# Designing a minibinder for Enhancer of rudimentary homolog

Our target is Enhancer of rudimentary homolog, from the mojavensis species complex.

Target sequence: MPHIIVLLQSTHHWASRTYLEYESIDDCMDALCRIFEGFMRLKNLYVDNKNYLLELFNFLDTLEDISCVVMQGDSNMYTPHNKLWIKEQLFLRLDRLDCDGMGY

Starting binder: QEEAILAKLTPAEREIFRKLGRKLRLLGEAGWRLKRIANSSEFSAEEFEAAVSARAVMTEEEEKVAIKYLLLSFLVLSEQ

A model of the two together, with the target as the first chain:
Amino acid sequence: MPHIIVLLQSTHHWASRTYLEYESIDDCMDALCRIFEGFMRLKNLYVDNKNYLLELFNFLDTLEDISCVVMQGDSNMYTPHNKLWIKEQLFLRLDRLDCDGMGY
Amino acid sequence: QEEAILAKLTPAEREIFRKLGRKLRLLGEAGWRLKRIANSSEFSAEEFEAAVSARAVMTEEEEKVAIKYLLLSFLVLSEQ
Repeated sequence: MPHIIVLLQSTHHWASRTYLEYESIDDCMDALCRIFEGFMRLKNLYVDNKNYLLELFNFLDTLEDISCVVMQGDSNMYTPHNKLWIKEQLFLRLDRLDCDGMGY
Repeated sequence: QEEAILAKLTPAEREIFRKLGRKLRLLGEAGWRLKRIANSSEFSAEEFEAAVSARAVMTEEEEKVAIKYLLLSFLVLSEQ
């Protein structure tokens, strides 16, 4: 069973909805960063390290919808979380990686 | 719209995408079922499995192309 499931709709079109499964919150946050970076590469744009988190959050804000559900402990139950929660987890993940020196 | 997106894929990616048509529709329908359940409250792993049971299984390569298509559709619409 996946630990976290991202619920995503990229555009206003009904058919643009999908979901993504991950085995951990860290894997999920890393994958969201890779998706964002892939989008920037498609646009032929560079993301400055100073503005990385801001631009990542702007990307999330332009999606039609993004949320997730996370498995709660040993309960076998998924609890929903909104975009703000996702942004908080991204901040914490990137802060840890930067403190470990992987951001360079 | 689809033609503009396909023009931005490599020939190999377009071949994979042609095979994805029904899989992407099924994945989207499962995504909507999950969204409806999640809007209500927490739900069980069993409810998750039921919501996605009709989806087609995708390979890793198919998933990469599907994500790229999703990003390209977003990019094309944002340029309009």

Every structure and binding effect we discuss is a computed prediction, and none has been measured.

## Step 1: S44->L

The S44->L variant's predicted affinity falls sharply, so the starting design remains the incumbent, our best so far. Binder loop residue S44 only grazes target N76, M77 and Y78. With leucine, no reliable complex emerges, and those light contacts don't explain why.

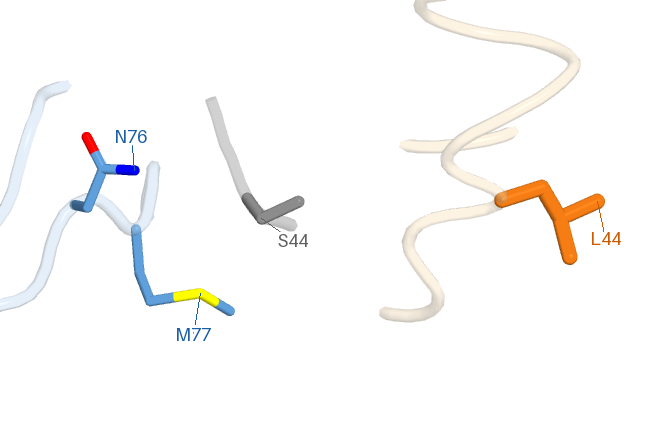
S44->L laid onto the earlier pose near target N76 and M77, with the old side chain gray, the new orange and target residues blue. These views use one predicted model apiece and draw its polar contacts as dashes; the description keeps to bonds found in a majority of the models.

## Step 2: G28->D, K35->W, S41->M, R55->Y

This variant is predicted to engage the target far less strongly than the incumbent. In the incumbent, binder K35 and R55 form salt bridges with target D65 and E21. Aromatic rings cannot replace those charges, which may matter, but the variant's placement is too uncertain to tell.

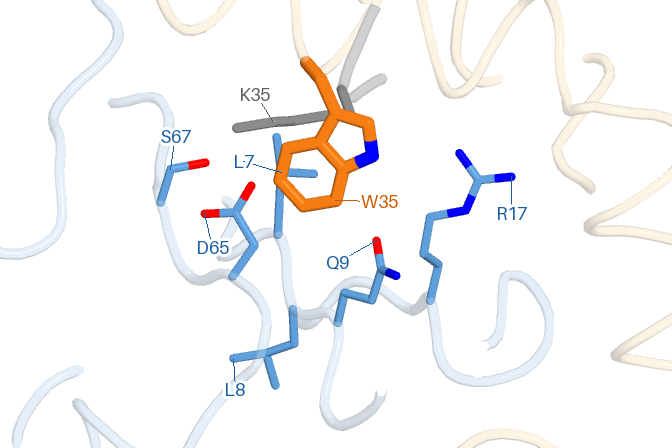
K35->W, with target R17, D65 and nearby residues.

## Step 3: K35->E, E42->P, R55->H, L70->A

The predicted effect is much weaker binding, with no dependable pose. The swap at binder 35 would put an acid beside the target's acidic D65, while alanine trims binder L70, which rests on target L8 and S10. Either could hurt.

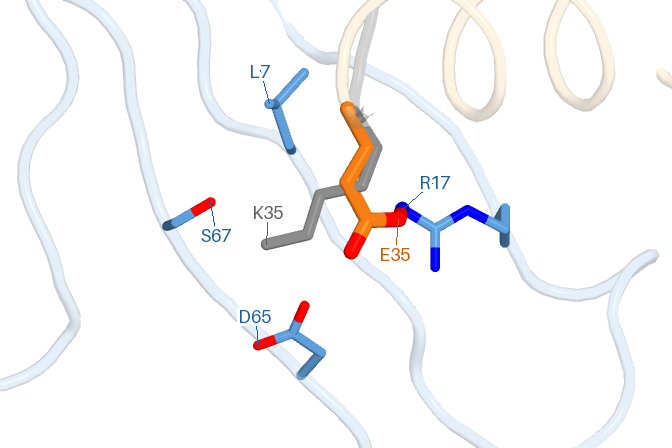
K35->E, with target L7, R17, D65 and S67.

## Step 4: K35->A, E49->D, L70->A, L75->E

As modelled, these swaps appear to impair binding severely, again leaving the complex unresolved. Binder L75 lies against target F39, L42 and K43, a largely greasy patch that probably resists glutamate. Binder K35 also loses its charge, so we cannot separate the causes.

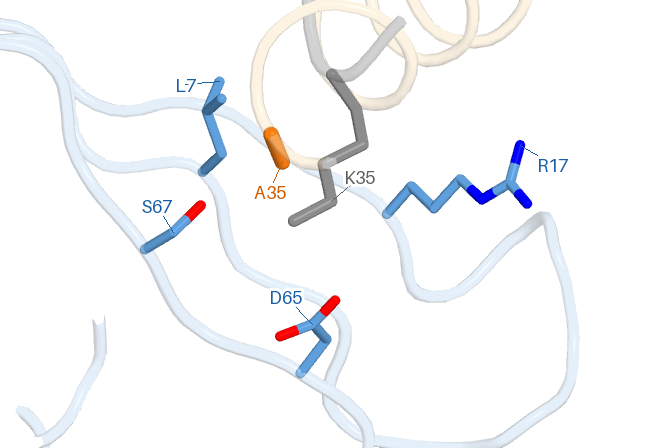
K35->A, with target L7, R17, D65 and S67.

## Step 5: W32->F

For W32->F, the affinity forecast points down. Binder W32, in helix 2, touches target Q9, W14 and R17 and hydrogen-bonds to the W14 backbone. Phenylalanine lacks the ring NH and loses both that bond and Q9. A new hydrogen bond from binder K35 to target S67 apparently cannot compensate.

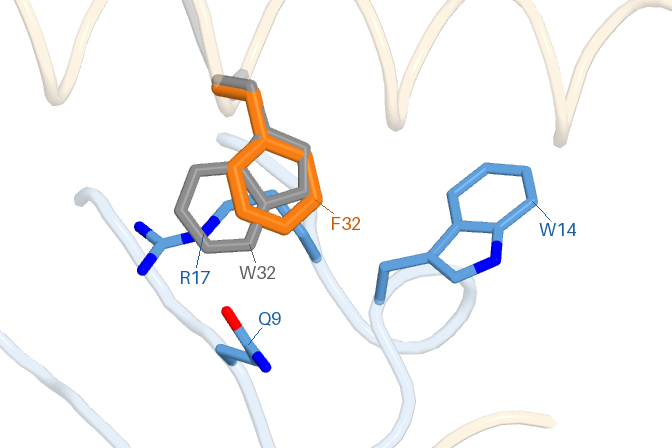
W32->F, with target Q9, W14 and R17.

## Step 6: Q1->R, G28->A, E42->I, E49->M

With these swaps, the complex is predicted to form far less readily. Binder E42 and E49 originally touch target M77 and M1, while Q1 and G28 are peripheral. The variant has no trustworthy pose, and the old contacts offer no clear explanation.

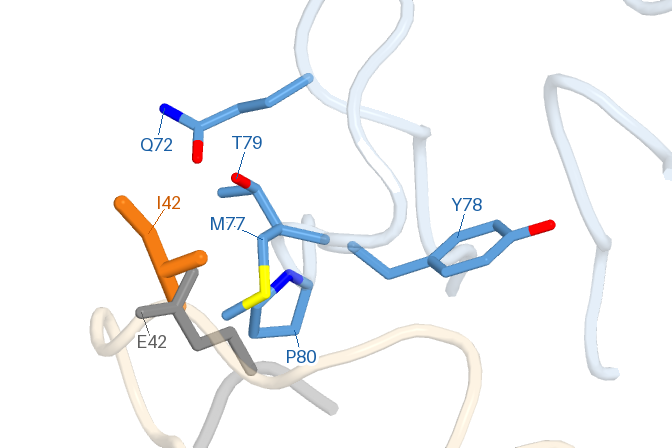
E42->I, with target M77, Y78, T79 and nearby residues.

## Step 7: E29->R, E42->T

This variant's predicted affinity increases, and it becomes the incumbent. Binder 29 makes no lasting target contact either way, while loop position 42 trades target M77 for T79. Removing acids might suit this net-negative target, but neither swap is tested alone.

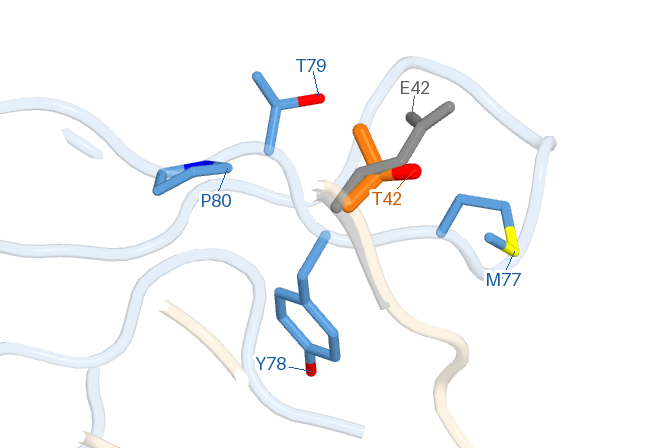
E42->T, with target M77, Y78, T79 and P80.

## Step 8: K19->G, L72->I, S73->M, F74->L

This variant is expected to engage the target more strongly than the incumbent, and we carry it forward. In binder helix 4, M73 reaches target H13 and S16, which serine did not. I72 keeps target L42, and the smaller L74 keeps S10, T11, F39 and T62 while releasing F59 and L63.

Nearby, binder L70 gains a backbone hydrogen bond to target S10, and binder I67 meets target I35. The helix may simply sit better. Binder 19 stays out of contact.

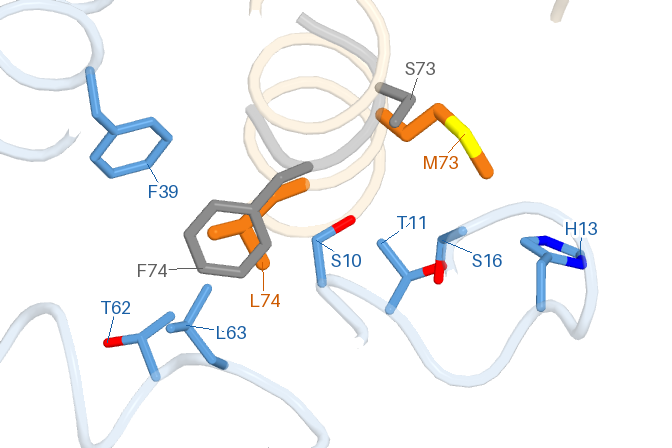
F74->L and S73->M, with target S10, T11, H13, S16, F39, T62 and L63.

## Step 9: R25->M, F43->H, A45->Y, K68->F

The computed result is much weaker binding. Binder H43 keeps its backbone bond to target Y78 but loses phenylalanine's packing against V69 and Y78. Binder Y45 reaches target P2 as binder F48 loses M1 and P2, suggesting crowding. Binder M25's new contact with target W14 brings no rescue.

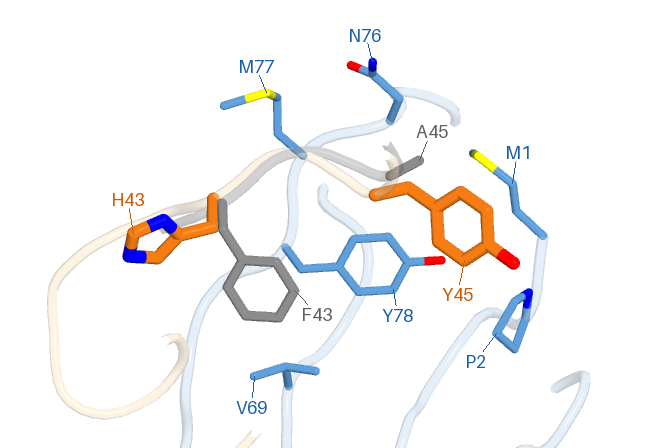
A45->Y and F43->H, with target M1, P2, V69, Y78 and nearby residues.

## Step 10: F43->L

We model F43->L, and it appears to impair binding. Leucine holds on to target Y78, backbone bond included, but no longer reaches V69. Binder F48 also loses Y78. As histidine lost V69 too, this site probably wants a large, nonpolar ring.

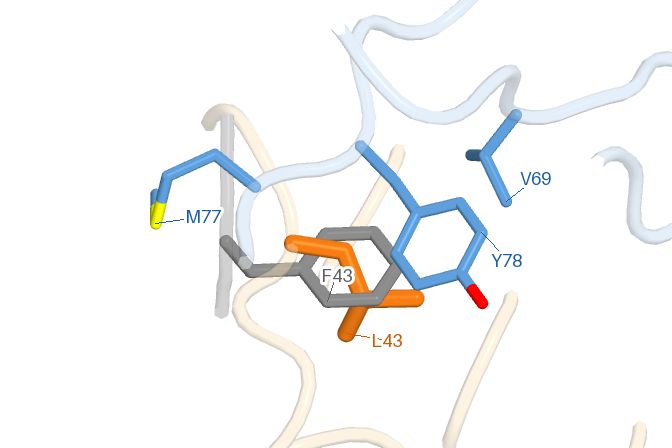
F43->L, with target V69, M77 and Y78.

## Step 11: R25->L, G31->K, T42->R, L70->H

Here the affinity forecast drops steeply. Binder G31 scarcely meets the target, whereas lysine contacts L7, L8, R17 and T18 and pairs with D65. But binder W32 and K35 both lose target R17, and binder H70 lacks the bond to target S10. The new contacts may come at the expense of better ones.

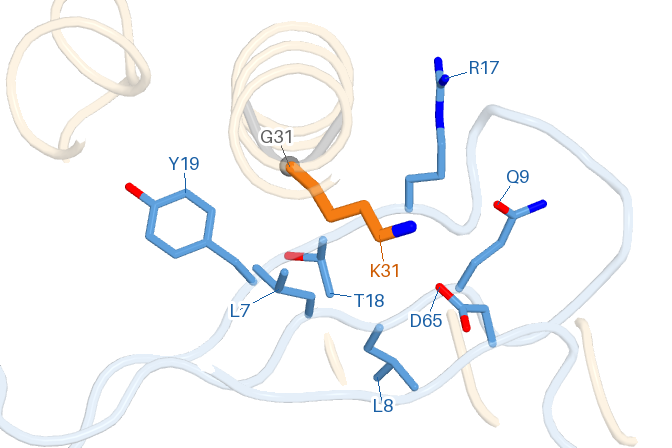
G31->K, with target L7, L8, R17, T18, D65 and nearby residues.

## Step 12: A38->H, A45->V, F48->I, L70->N

After these swaps, the modelled complex forms far less readily. Binder F48, in helix 3, spans target M1, P2, I5, Y19, E21 and Y78, and isoleucine keeps only Y78. That loss plausibly outweighs binder H38's new bonds to the target backbone at C68 and H81, although binder N70 also gives up target T18.

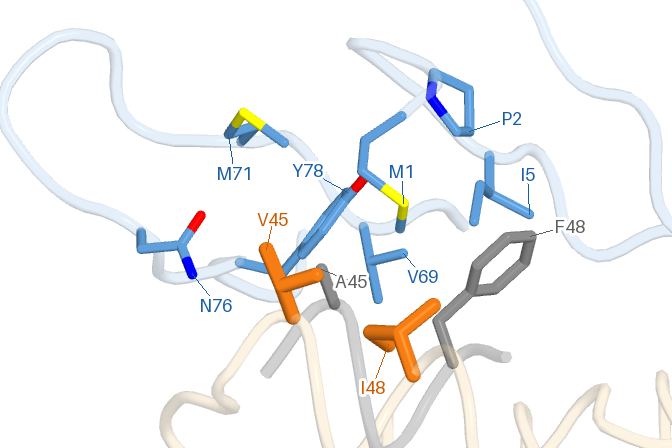
F48->I and A45->V, with target M1, P2, I5, Y78 and nearby residues.

## Step 13: L34->I, A45->E, L70->A, L74->F

This variant's predicted affinity decreases greatly, and the pose shifts. Binder I34 loses leucine's hold on target L7 and Y19, binder E45 loses the backbone bond to target N76, and binder A70 loses target T18. With several anchors disturbed, we cannot blame one swap.

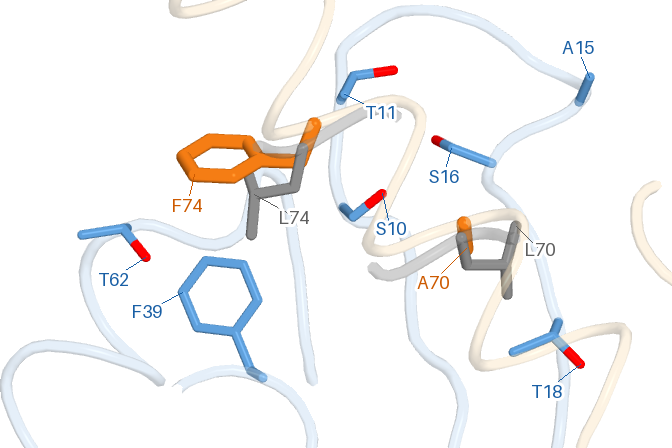
L74->F and L70->A, with target S10, T11, S16, T18, F39 and nearby residues.

## Step 14: A38->D, T42->E, A45->P, L75->E

This variant is predicted to bind much less strongly than the incumbent and finds no convincing placement. Proline has no backbone NH, which could break binder 45's bond to target N76. The other swaps all add acids, one again facing target L42.

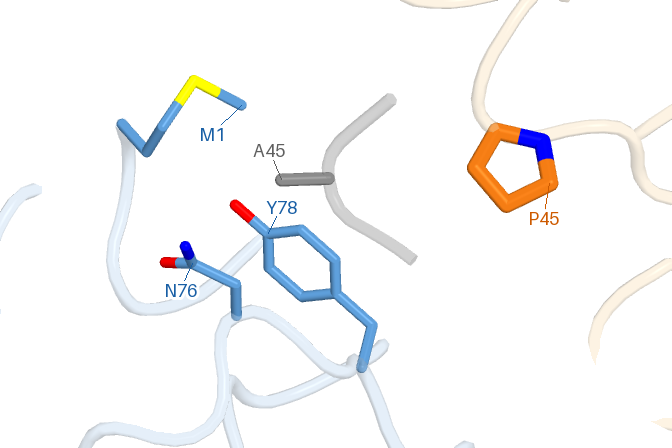
A45->P laid onto the earlier pose, with target M1, N76 and Y78.

## Step 15: S41->G

The predicted effect of S41->G is stronger binding, giving us a new incumbent. Either residue merely brushes target P80. Next door, binder T42 moves from target T79 to M77, which binder S44 now touches too. Glycine's flexibility may help the loop settle.

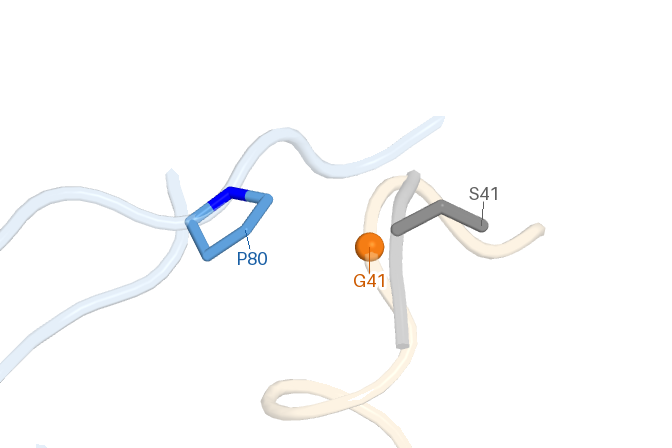
S41->G, with target P80.

## Step 16: L74->F

Modelled alone, L74->F appears to impair binding. The ring regains target F59 and L63, but binder L71 loses F59, and binder L70 loses target T18 and its bond to S10. That bond survived alongside F74 in step 13, so its loss isn't inevitable, but leucine seems to fit these neighbours better.

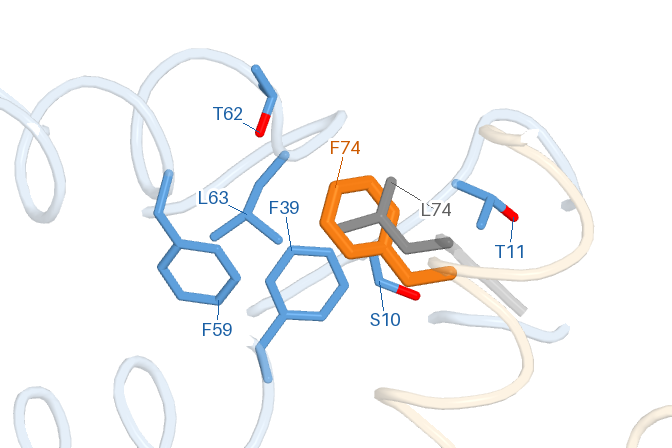
L74->F, with target S10, T11, F39, F59, T62 and L63.

## Step 17: T42->R, L71->A

For this pair, the affinity forecast is sharply lower. Binder R42 adds a hydrogen bond to target T79. Binder L71 sits against target I35, F39 and F59, and alanine retains only F39. Emptying that hydrophobic site is a plausible cause, though arginine may contribute.

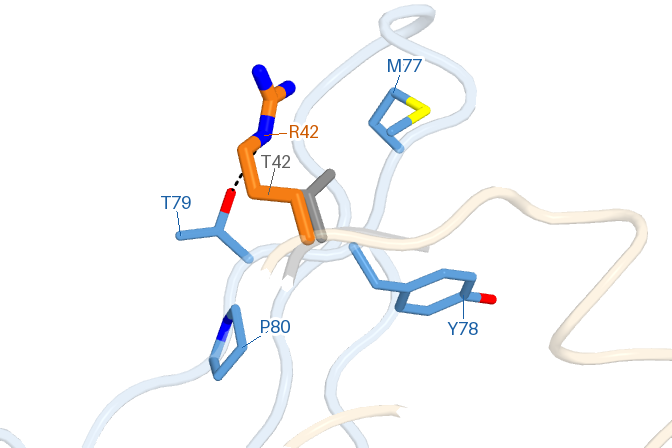
T42->R, with target M77, Y78, T79 and P80.

## What this target wants

The best design overall comes from step 15, and it is predicted to bind far better than the start. It carries K19->G, E29->R, S41->G, E42->T, L72->I, S73->M and F74->L.

Final binder: QEEAILAKLTPAEREIFRGLGRKLRLLGRAGWRLKRIANSGTFSAEEFEAAVSARAVMTEEEEKVAIKYLLIMLLVLSEQ

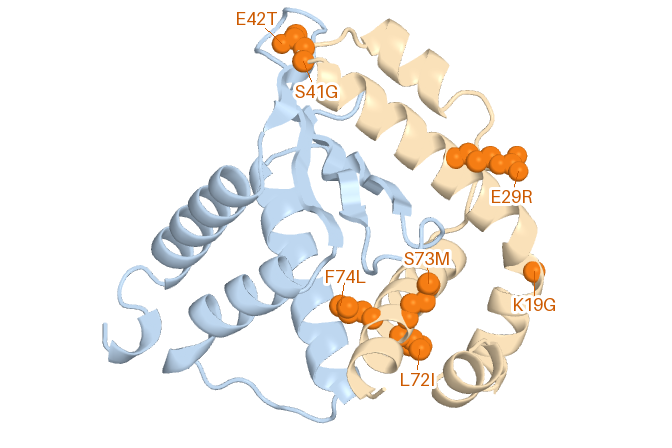
The final complex, with the target pale blue, the binder pale orange and changed side chains as orange spheres.

The predictions favor aromatic anchors on the binder: W32 against target W14 and R17, and F43 against target V69 and Y78. Single swaps support both. They also favor flexible glycine at binder 41, and leucine over phenylalanine at 74.

With less direct evidence, they favor keeping binder F48 over target I5 and Y78, L34 on target L7 and Y19, and a small A45 bonded to target N76. Binder K35 supplies a positive charge for target D65, and R55 a hydrogen bond to target Y19. Helix 4 suits aliphatic side chains, with binder L71, I72 and L75 covering target I35, F39, L42 and F59, and binder L70 and M73 meeting target S16.

The predictions argue against leucine at binder 44 and, more tentatively, against acids facing the hydrophobic patch or shrinking the anchors. Extra contacts alone are a poor guide, since several variants add them while their neighbours lose hold.